Reading a nanobody interface on a VOC domain protein

The target is a VOC domain-containing protein from Chloroflexota, and the sequence used here may be just one domain of it. The site is a stretch of beta strands and their flanking loops, with a mix of aromatic, aliphatic and charged side chains. The binder is a nanobody of 124 residues.

Target sequence: MIPELEECSMEFSEIAFFTNDVKKMTDYYRRLLGKAPDVADEDMAIFTIGGVSLLIHTNYTTGGSGLAPENHFAFKANDLDAACAQLVEQGLSLEVTPRDFDWGRSAYLRDPDGQLIELSQK

Starting nanobody: QVQLVESGGGLVQAGDSLRLACAASGITPSVDSIGWFRQAPGKEREYIARIKLSDGKTYYADSVKGRYTISRDNAKNTAYLQMNSLKPEDTANYYCAALTMYRYDRILSWSFYWGQGTQVTVSS

Predicted structure:
Amino acid sequence: MIPELEECSMEFSEIAFFTNDVKKMTDYYRRLLGKAPDVADEDMAIFTIGGVSLLIHTNYTTGGSGLAPENHFAFKANDLDAACAQLVEQGLSLEVTPRDFDWGRSAYLRDPDGQLIELSQK
Amino acid sequence: QVQLVESGGGLVQAGDSLRLACAASGITPSVDSIGWFRQAPGKEREYIARIKLSDGKTYYADSVKGRYTISRDNAKNTAYLQMNSLKPEDTANYYCAALTMYRYDRILSWSFYWGQGTQVTVSS
Repeated sequence: MIPELEECSMEFSEIAFFTNDVKKMTDYYRRLLGKAPDVADEDMAIFTIGGVSLLIHTNYTTGGSGLAPENHFAFKANDLDAACAQLVEQGLSLEVTPRDFDWGRSAYLRDPDGQLIELSQK
Repeated sequence: QVQLVESGGGLVQAGDSLRLACAASGITPSVDSIGWFRQAPGKEREYIARIKLSDGKTYYADSVKGRYTISRDNAKNTAYLQMNSLKPEDTANYYCAALTMYRYDRILSWSFYWGQGTQVTVSS
């Protein structure tokens, strides 16, 4: 029996870039995209492109790890837990299995080159 | 969850001023800022102004700089948009929005929460 595709489907939702020069990055993407950002200040800018958000955000350090924020891609899943279970069965490793965070239910993994990927419950 | 209700829209003439209000409830520490957007018929939603809750700093889109002022009454949990020297091209549905942000280690998550909108119509 094949699982229903809608339960396992994911939508590309966000690209996040972290930078030490938000203004320079924002000006670049404003010109590239030919549009003003949806939100902009000294700390960030957000553009929407075909239903996908491009976040440009200043670097920061929070928590105890001292690690800078990482550029990442994000997807939304209709059923996050089912999607993650199927990915594990296909041989992918999750860095963080589905869990509830203050912002919602999310999971995290890395591609073979170490790019951080966020999966969020829609 | 934060909830937002806009008010103060209406029909005015070119050159008039108008003050919009955004009454907020359910504000949590995750709410970074409250802002205003507008959407004219057949056009994409346009950012206008934003006020950060932590320090009161304000930000404006170039299209409205010098004519609009955003402010906040902390006692009433209300953000205001003062619009001066209104033009027919300012006609739009005006939305209040809250930007929530969570910063935890290398992870950042964010969302907008929107009000229902208030219509501003500027006749010539």

Numbering runs sequentially along each chain and follows no antibody scheme. All structures and binding effects here are computed predictions, and none has been measured.

At the start, the nanobody's CDR2 faces the target's acidic D41, E42 and D43, while its CDR3 reaches across the strands to loops holding target Y60 and W103. Each mutant is made from the running best and compared with it.

Q: Binder R103, in CDR3, hydrogen bonds to target H57 and rests against target Y60. What does R103Y do?

A: Predicted binding is improved, and this mutant becomes the running best. The tyrosine keeps the hydrogen bond and now lies against both H57 and Y60. A flat ring with a polar tip probably suits these aromatic neighbours better than a flexible, charged chain.

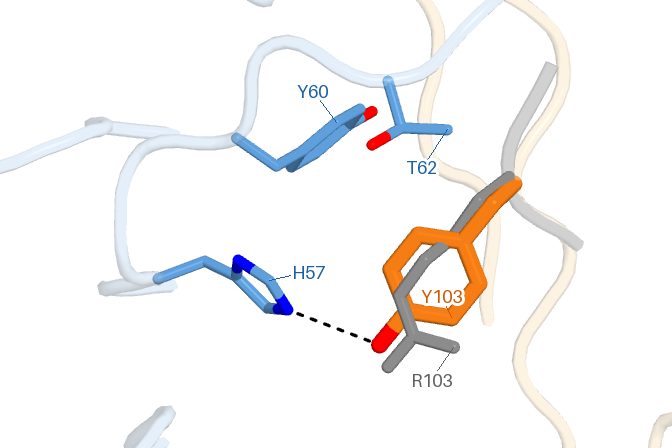
R103Y beside target H57, Y60 and T62, with the old side chain in gray, the new one in orange and target residues in blue. In every panel, a dashed line is a polar contact in that particular model; the description keeps to bonds found in a majority of the models.

Q: Binder I107, also in CDR3, sits against target W103 and Y108. How does I107S fare?

A: It ranks lower. The serine hydrogen bonds to target H72, makes a backbone hydrogen bond to target Y60 and still touches Y108, but it loses W103. The polar gains apparently do not repay the loss of hydrophobic bulk among these rings.

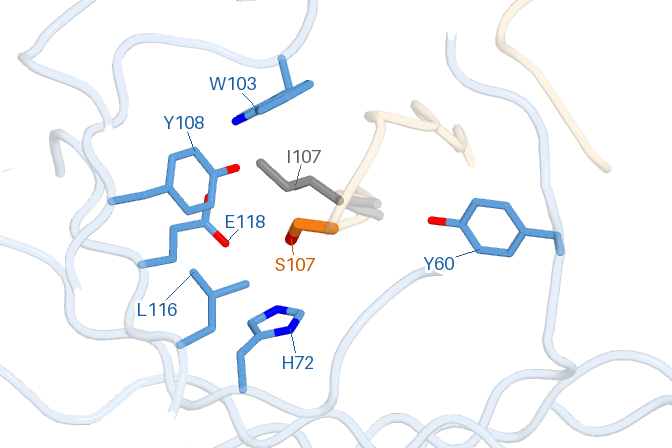
I107S with target Y60, H72, W103 and Y108.

Q: In CDR3, binder R106 lies along target L67, A68 and E70, with a hydrogen bond to the A68 backbone and a salt bridge to E70. It is also near the like charge of target R110. What follows from R106G?

A: Computed binding goes down. Glycine only grazes the target loop from L67 to E70. Relief from repulsion seems to be worth less than the arginine's contacts, and glycine may also loosen CDR3.

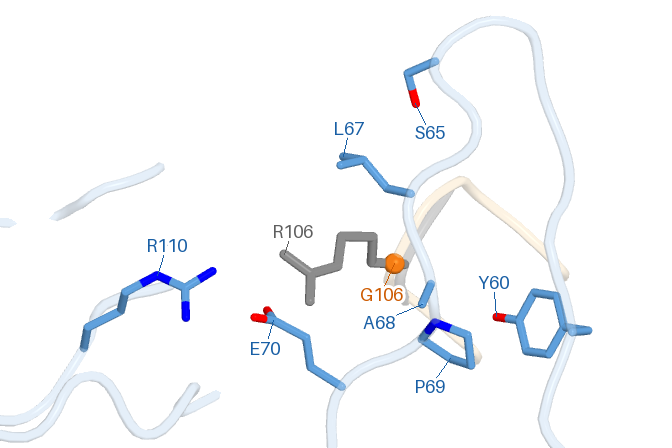
R106G with target L67, A68, P69, E70 and R110.

Q: Binder D105, in CDR3, touches target S65 and hydrogen bonds to its side chain and backbone, while its own backbone bonds to target Y60. What happens with D105E?

A: Predicted binding is essentially unchanged, and the running best stays. The longer glutamate gives up those bonds and merely brushes target Y60 and T62, while binder W110 gains a hydrogen bond to target S53. Either the aspartate's bonds add little, or the gain elsewhere offsets them.

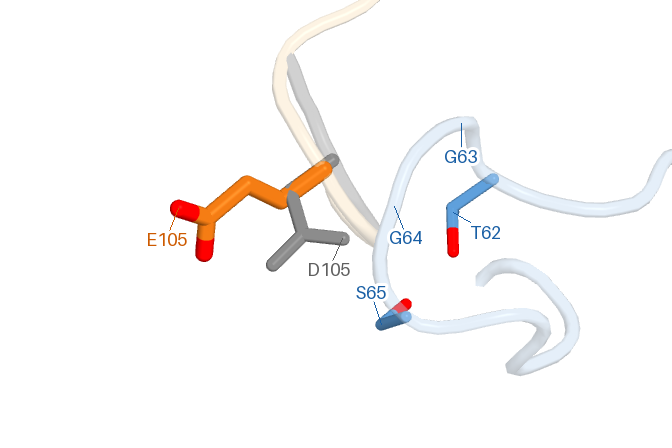
D105E beside target T62, G63, G64 and S65.

Q: Binder Y102 contacts target D102 and W103, and binder S109 also touches target W103. What is the effect of Y102W/S109P, both in CDR3?

A: The mutant comes out far behind in the prediction. The new tryptophan lies against target Y60 instead, although the proline still touches target W103. The nanobody shifts, and its framework E44 loses a salt bridge to target K35. A larger ring or a constrained backbone could each reshape CDR3, and this pair cannot separate them.

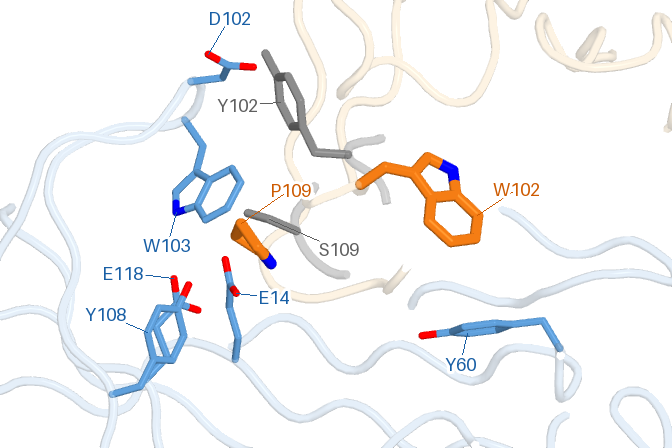
Y102W/S109P with target Y60, D102, W103 and Y108.

Q: Binder Y103 lies against target H57 and Y60 and hydrogen bonds to H57, while binder D105 bonds to target Y60 and S65. Where does Y103F/D105E rank?

A: Lower than the running best. Phenylalanine keeps the ring contacts but cannot form the hydrogen bond, and the glutamate again makes little contact. Since D105E alone is about neutral, the missing tyrosine hydroxyl is the likelier cause.

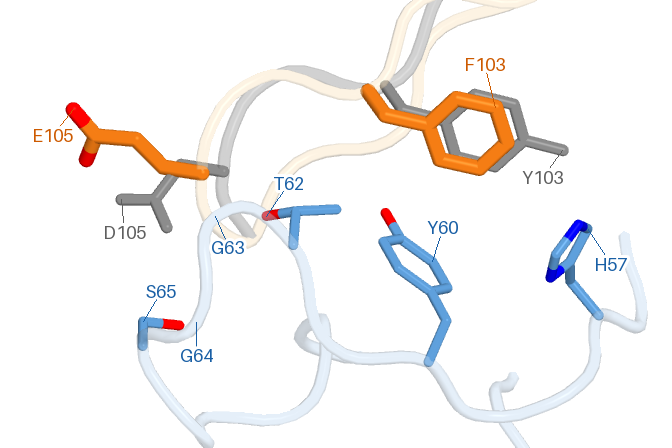
Y103F/D105E with target H57, Y60, T62 and S65.

Q: In CDR2, binder R50 rests on target V39 and forms a salt bridge with target D41. What does R50Q bring?

A: Predicted binding is reduced. Glutamine hydrogen bonds to D41 but loses the charge pairing and the V39 contact. Binder L99 and M101 also lose their contacts with target V39 and M44, respectively. A neutral hydrogen bond seems a poor replacement for a salt bridge on this acidic patch.

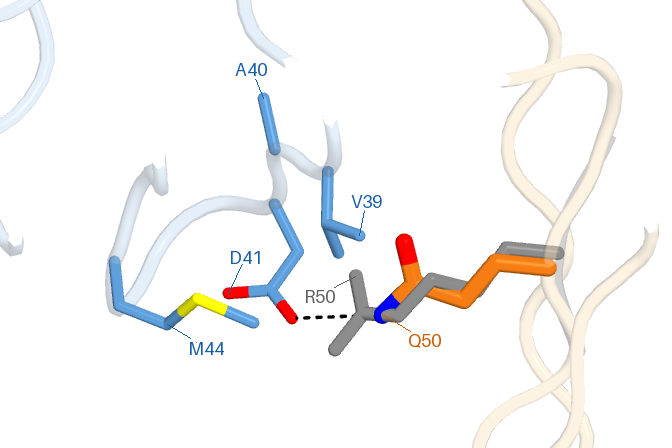
R50Q with target V39, A40, D41 and M44.

Q: How does R50V compare with that same binder arginine and its contacts to target V39 and D41?

A: This mutant is expected to be a weaker binder. Valine hardly reaches target V39, A40 or D41. Binder framework residues F37 and Y47 pick up V39, but binder L99 loses it along with target I46. The valine probably lacks both the reach and the charge needed here.

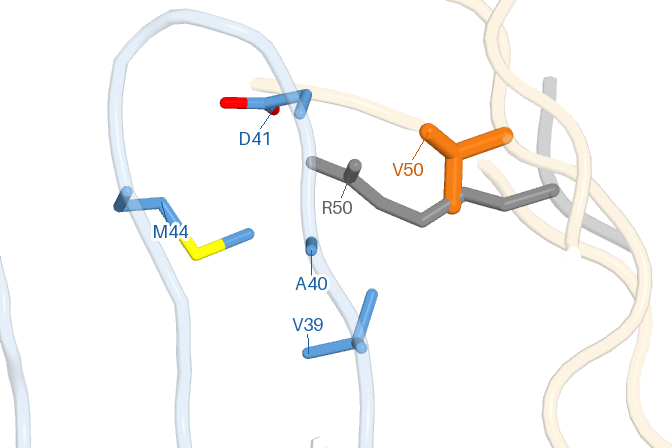
R50V with target V39, A40, D41 and M44.

Q: Binder Y59, in CDR2, lies against target D41 and E42 and hydrogen bonds to E42. What about Y59H?

A: It ranks lower. Histidine loses these contacts and only skims target A40. The shorter side chain probably cannot span the gap that tyrosine bridges with its ring and hydroxyl.

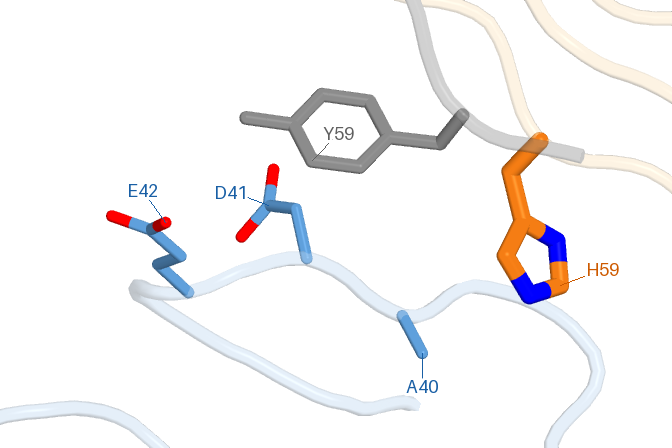
Y59H with target A40, D41 and E42.

Q: R50G removes the binder side chain that touches target V39 and pairs with target D41. How does the prediction respond?

A: Computed binding goes down. Glycine makes no lasting contact with the target, and binder Y59 loses its hold on target E42. Together, the glutamine, valine and glycine results suggest that position 50 benefits from a long, positive side chain.

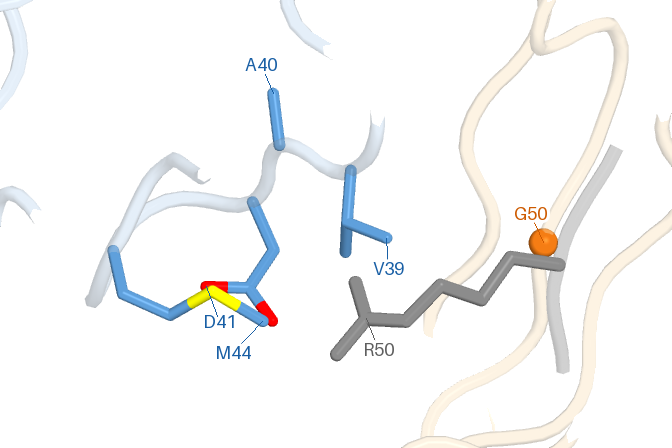
R50G with target V39, A40, D41 and M44.

Q: Binder Y59 touches target D41 and hydrogen bonds to target E42. In CDR3, binder Y104 lies against target F101 and W103 and hydrogen bonds to target R99. What comes of Y59F/Y104N?

A: The pair comes out behind in the prediction. Phenylalanine keeps only D41, and asparagine keeps only W103. Each substitution gives up a hydrogen bond and some packing, so either or both could be responsible.

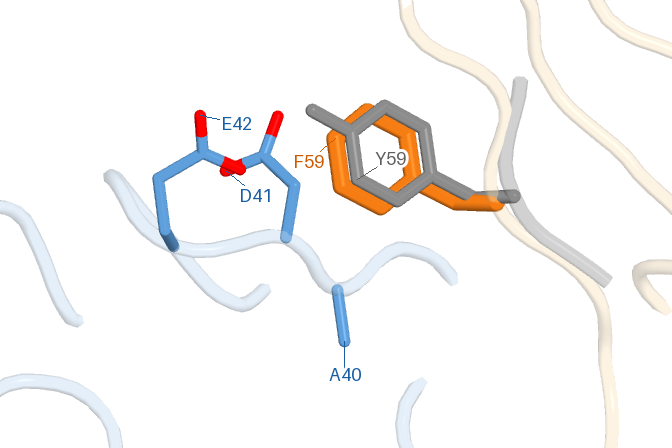
Y59F with target A40, D41 and E42.

Q: Binder K52, in CDR2, forms salt bridges with target D41 and D43, and binder I107 sits against target W103 and Y108. How does K52R/I107F fare?

A: It is expected to be a stronger binder and becomes the running best. The arginine pairs with target D41 and E42. The phenylalanine keeps W103 and Y108 and also reaches target V96 and L116, while binder R106 trades its salt bridge with target E70 for one with E95. Fuller hydrophobic packing would fit the I107S result, but the new charge pairing may help too, and neither substitution is tested alone.

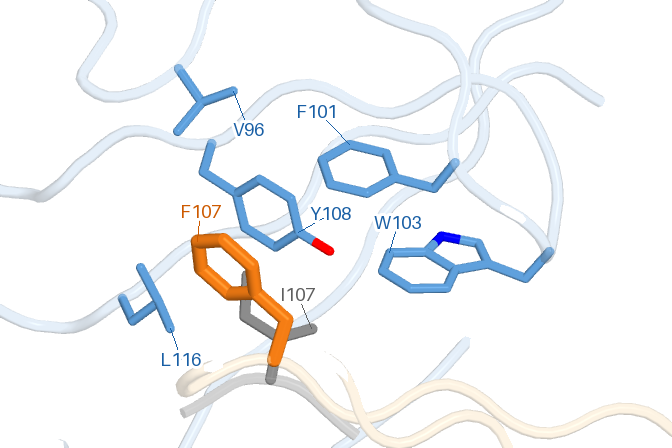
I107F with target V96, F101, W103, Y108 and L116.

Q: Binder S109 touches target W103. Its CDR3 neighbour W110 covers target E14, A16, I46, S53 and L55 and hydrogen bonds to S53. What does S109P/W110Y do?

A: Predicted binding is reduced. The proline still touches W103, and the tyrosine keeps I46, L55 and the S53 bond but loses E14 and A16. Over in CDR2, binder R52 loses its salt bridges and binder Y59 its hydrogen bond. Such distant losses may reflect a change in how the nanobody sits, though this mutant alone cannot show which substitution causes them.

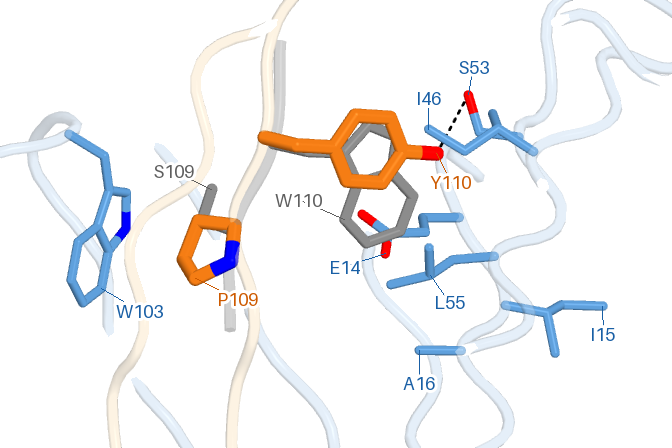
S109P/W110Y with target E14, A16, I46, S53, L55 and W103.

Q: Binder D105 now hydrogen bonds to target S65. Binder R106 touches target L67 and pairs with target E95, still close to target R110. What is the result of D105L/R106G?

A: It ranks far lower. Neither new residue makes more than glancing contact, the nanobody moves on the target, and binder R52 loses its salt bridges. R106G alone is unfavorable in an earlier background, so it probably contributes. Exchanging an acid for leucine may add to the cost, but that is not tested separately.

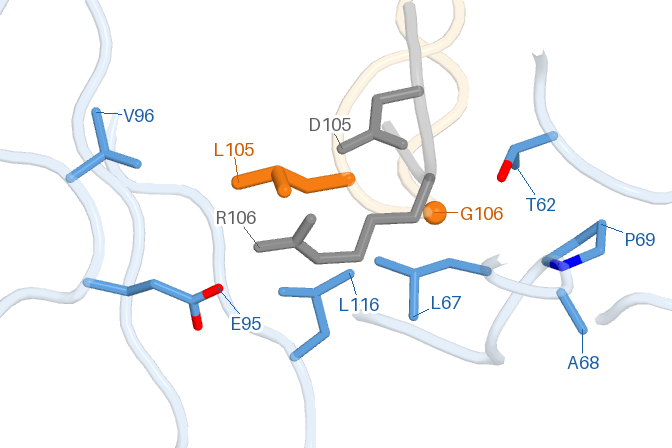
D105L/R106G with target L67, A68, P69, E95, V96 and L116.

Q: Binder W110 spreads over target E14, A16, I46, S53 and L55, with a hydrogen bond to S53. What does W110Y do by itself?

A: It ranks about level, so the running best is kept. Tyrosine preserves the hydrogen bond and all of those neighbours except A16, which suggests that either ring serves. It also points to the proline, alone or in combination, as the trouble in S109P/W110Y.

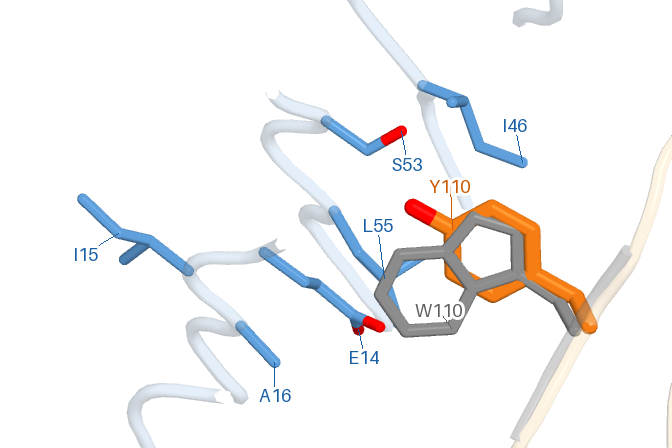
W110Y with target E14, A16, I46, S53 and L55.

The best design overall carries K52R/R103Y/I107F. It ranks far higher than the starting nanobody, and its interface is predicted with confidence.

Final nanobody: QVQLVESGGGLVQAGDSLRLACAASGITPSVDSIGWFRQAPGKEREYIARIRLSDGKTYYADSVKGRYTISRDNAKNTAYLQMNSLKPEDTANYYCAALTMYYYDRFLSWSFYWGQGTQVTVSS

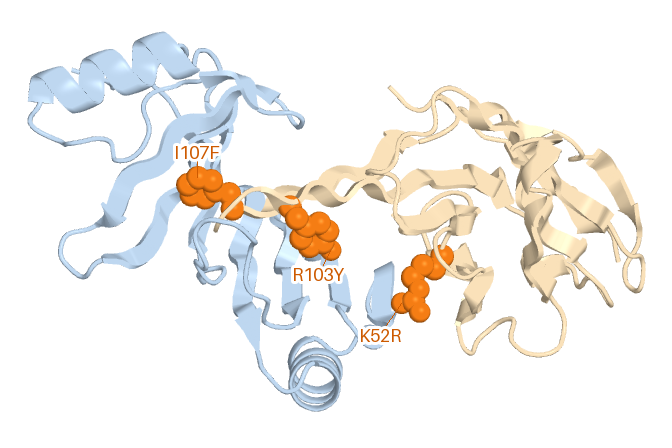
The final complex, with the target in pale blue, the binder in pale orange and the side chains that differ from the start as orange spheres.

What does this target want from a binder? At the acidic edge formed by target D41 and E42, the predictions favor positive charge and reach: arginine at binder position 50, tyrosine at 59 and a basic residue at 52, where the best design has arginine.

Along CDR3, they favor rings and hydrophobic bulk. Binder position 103 does best with tyrosine, which both packs against and hydrogen bonds to target H57. Position 107 appears to suit a large hydrophobic side chain among target V96, W103, Y108 and L116. Position 110 accepts tryptophan or tyrosine over target I46, S53 and L55. Arginine is favored over glycine at 106, within reach of target E70 or E95, while 105 tolerates either acid.

The predictions argue against short or neutral replacements at binder position 50, histidine at 59, serine at 107 and glycine at 106. They probably also disfavor losing the hydroxyl at 103 or placing proline at 109, though both appear only in paired substitutions.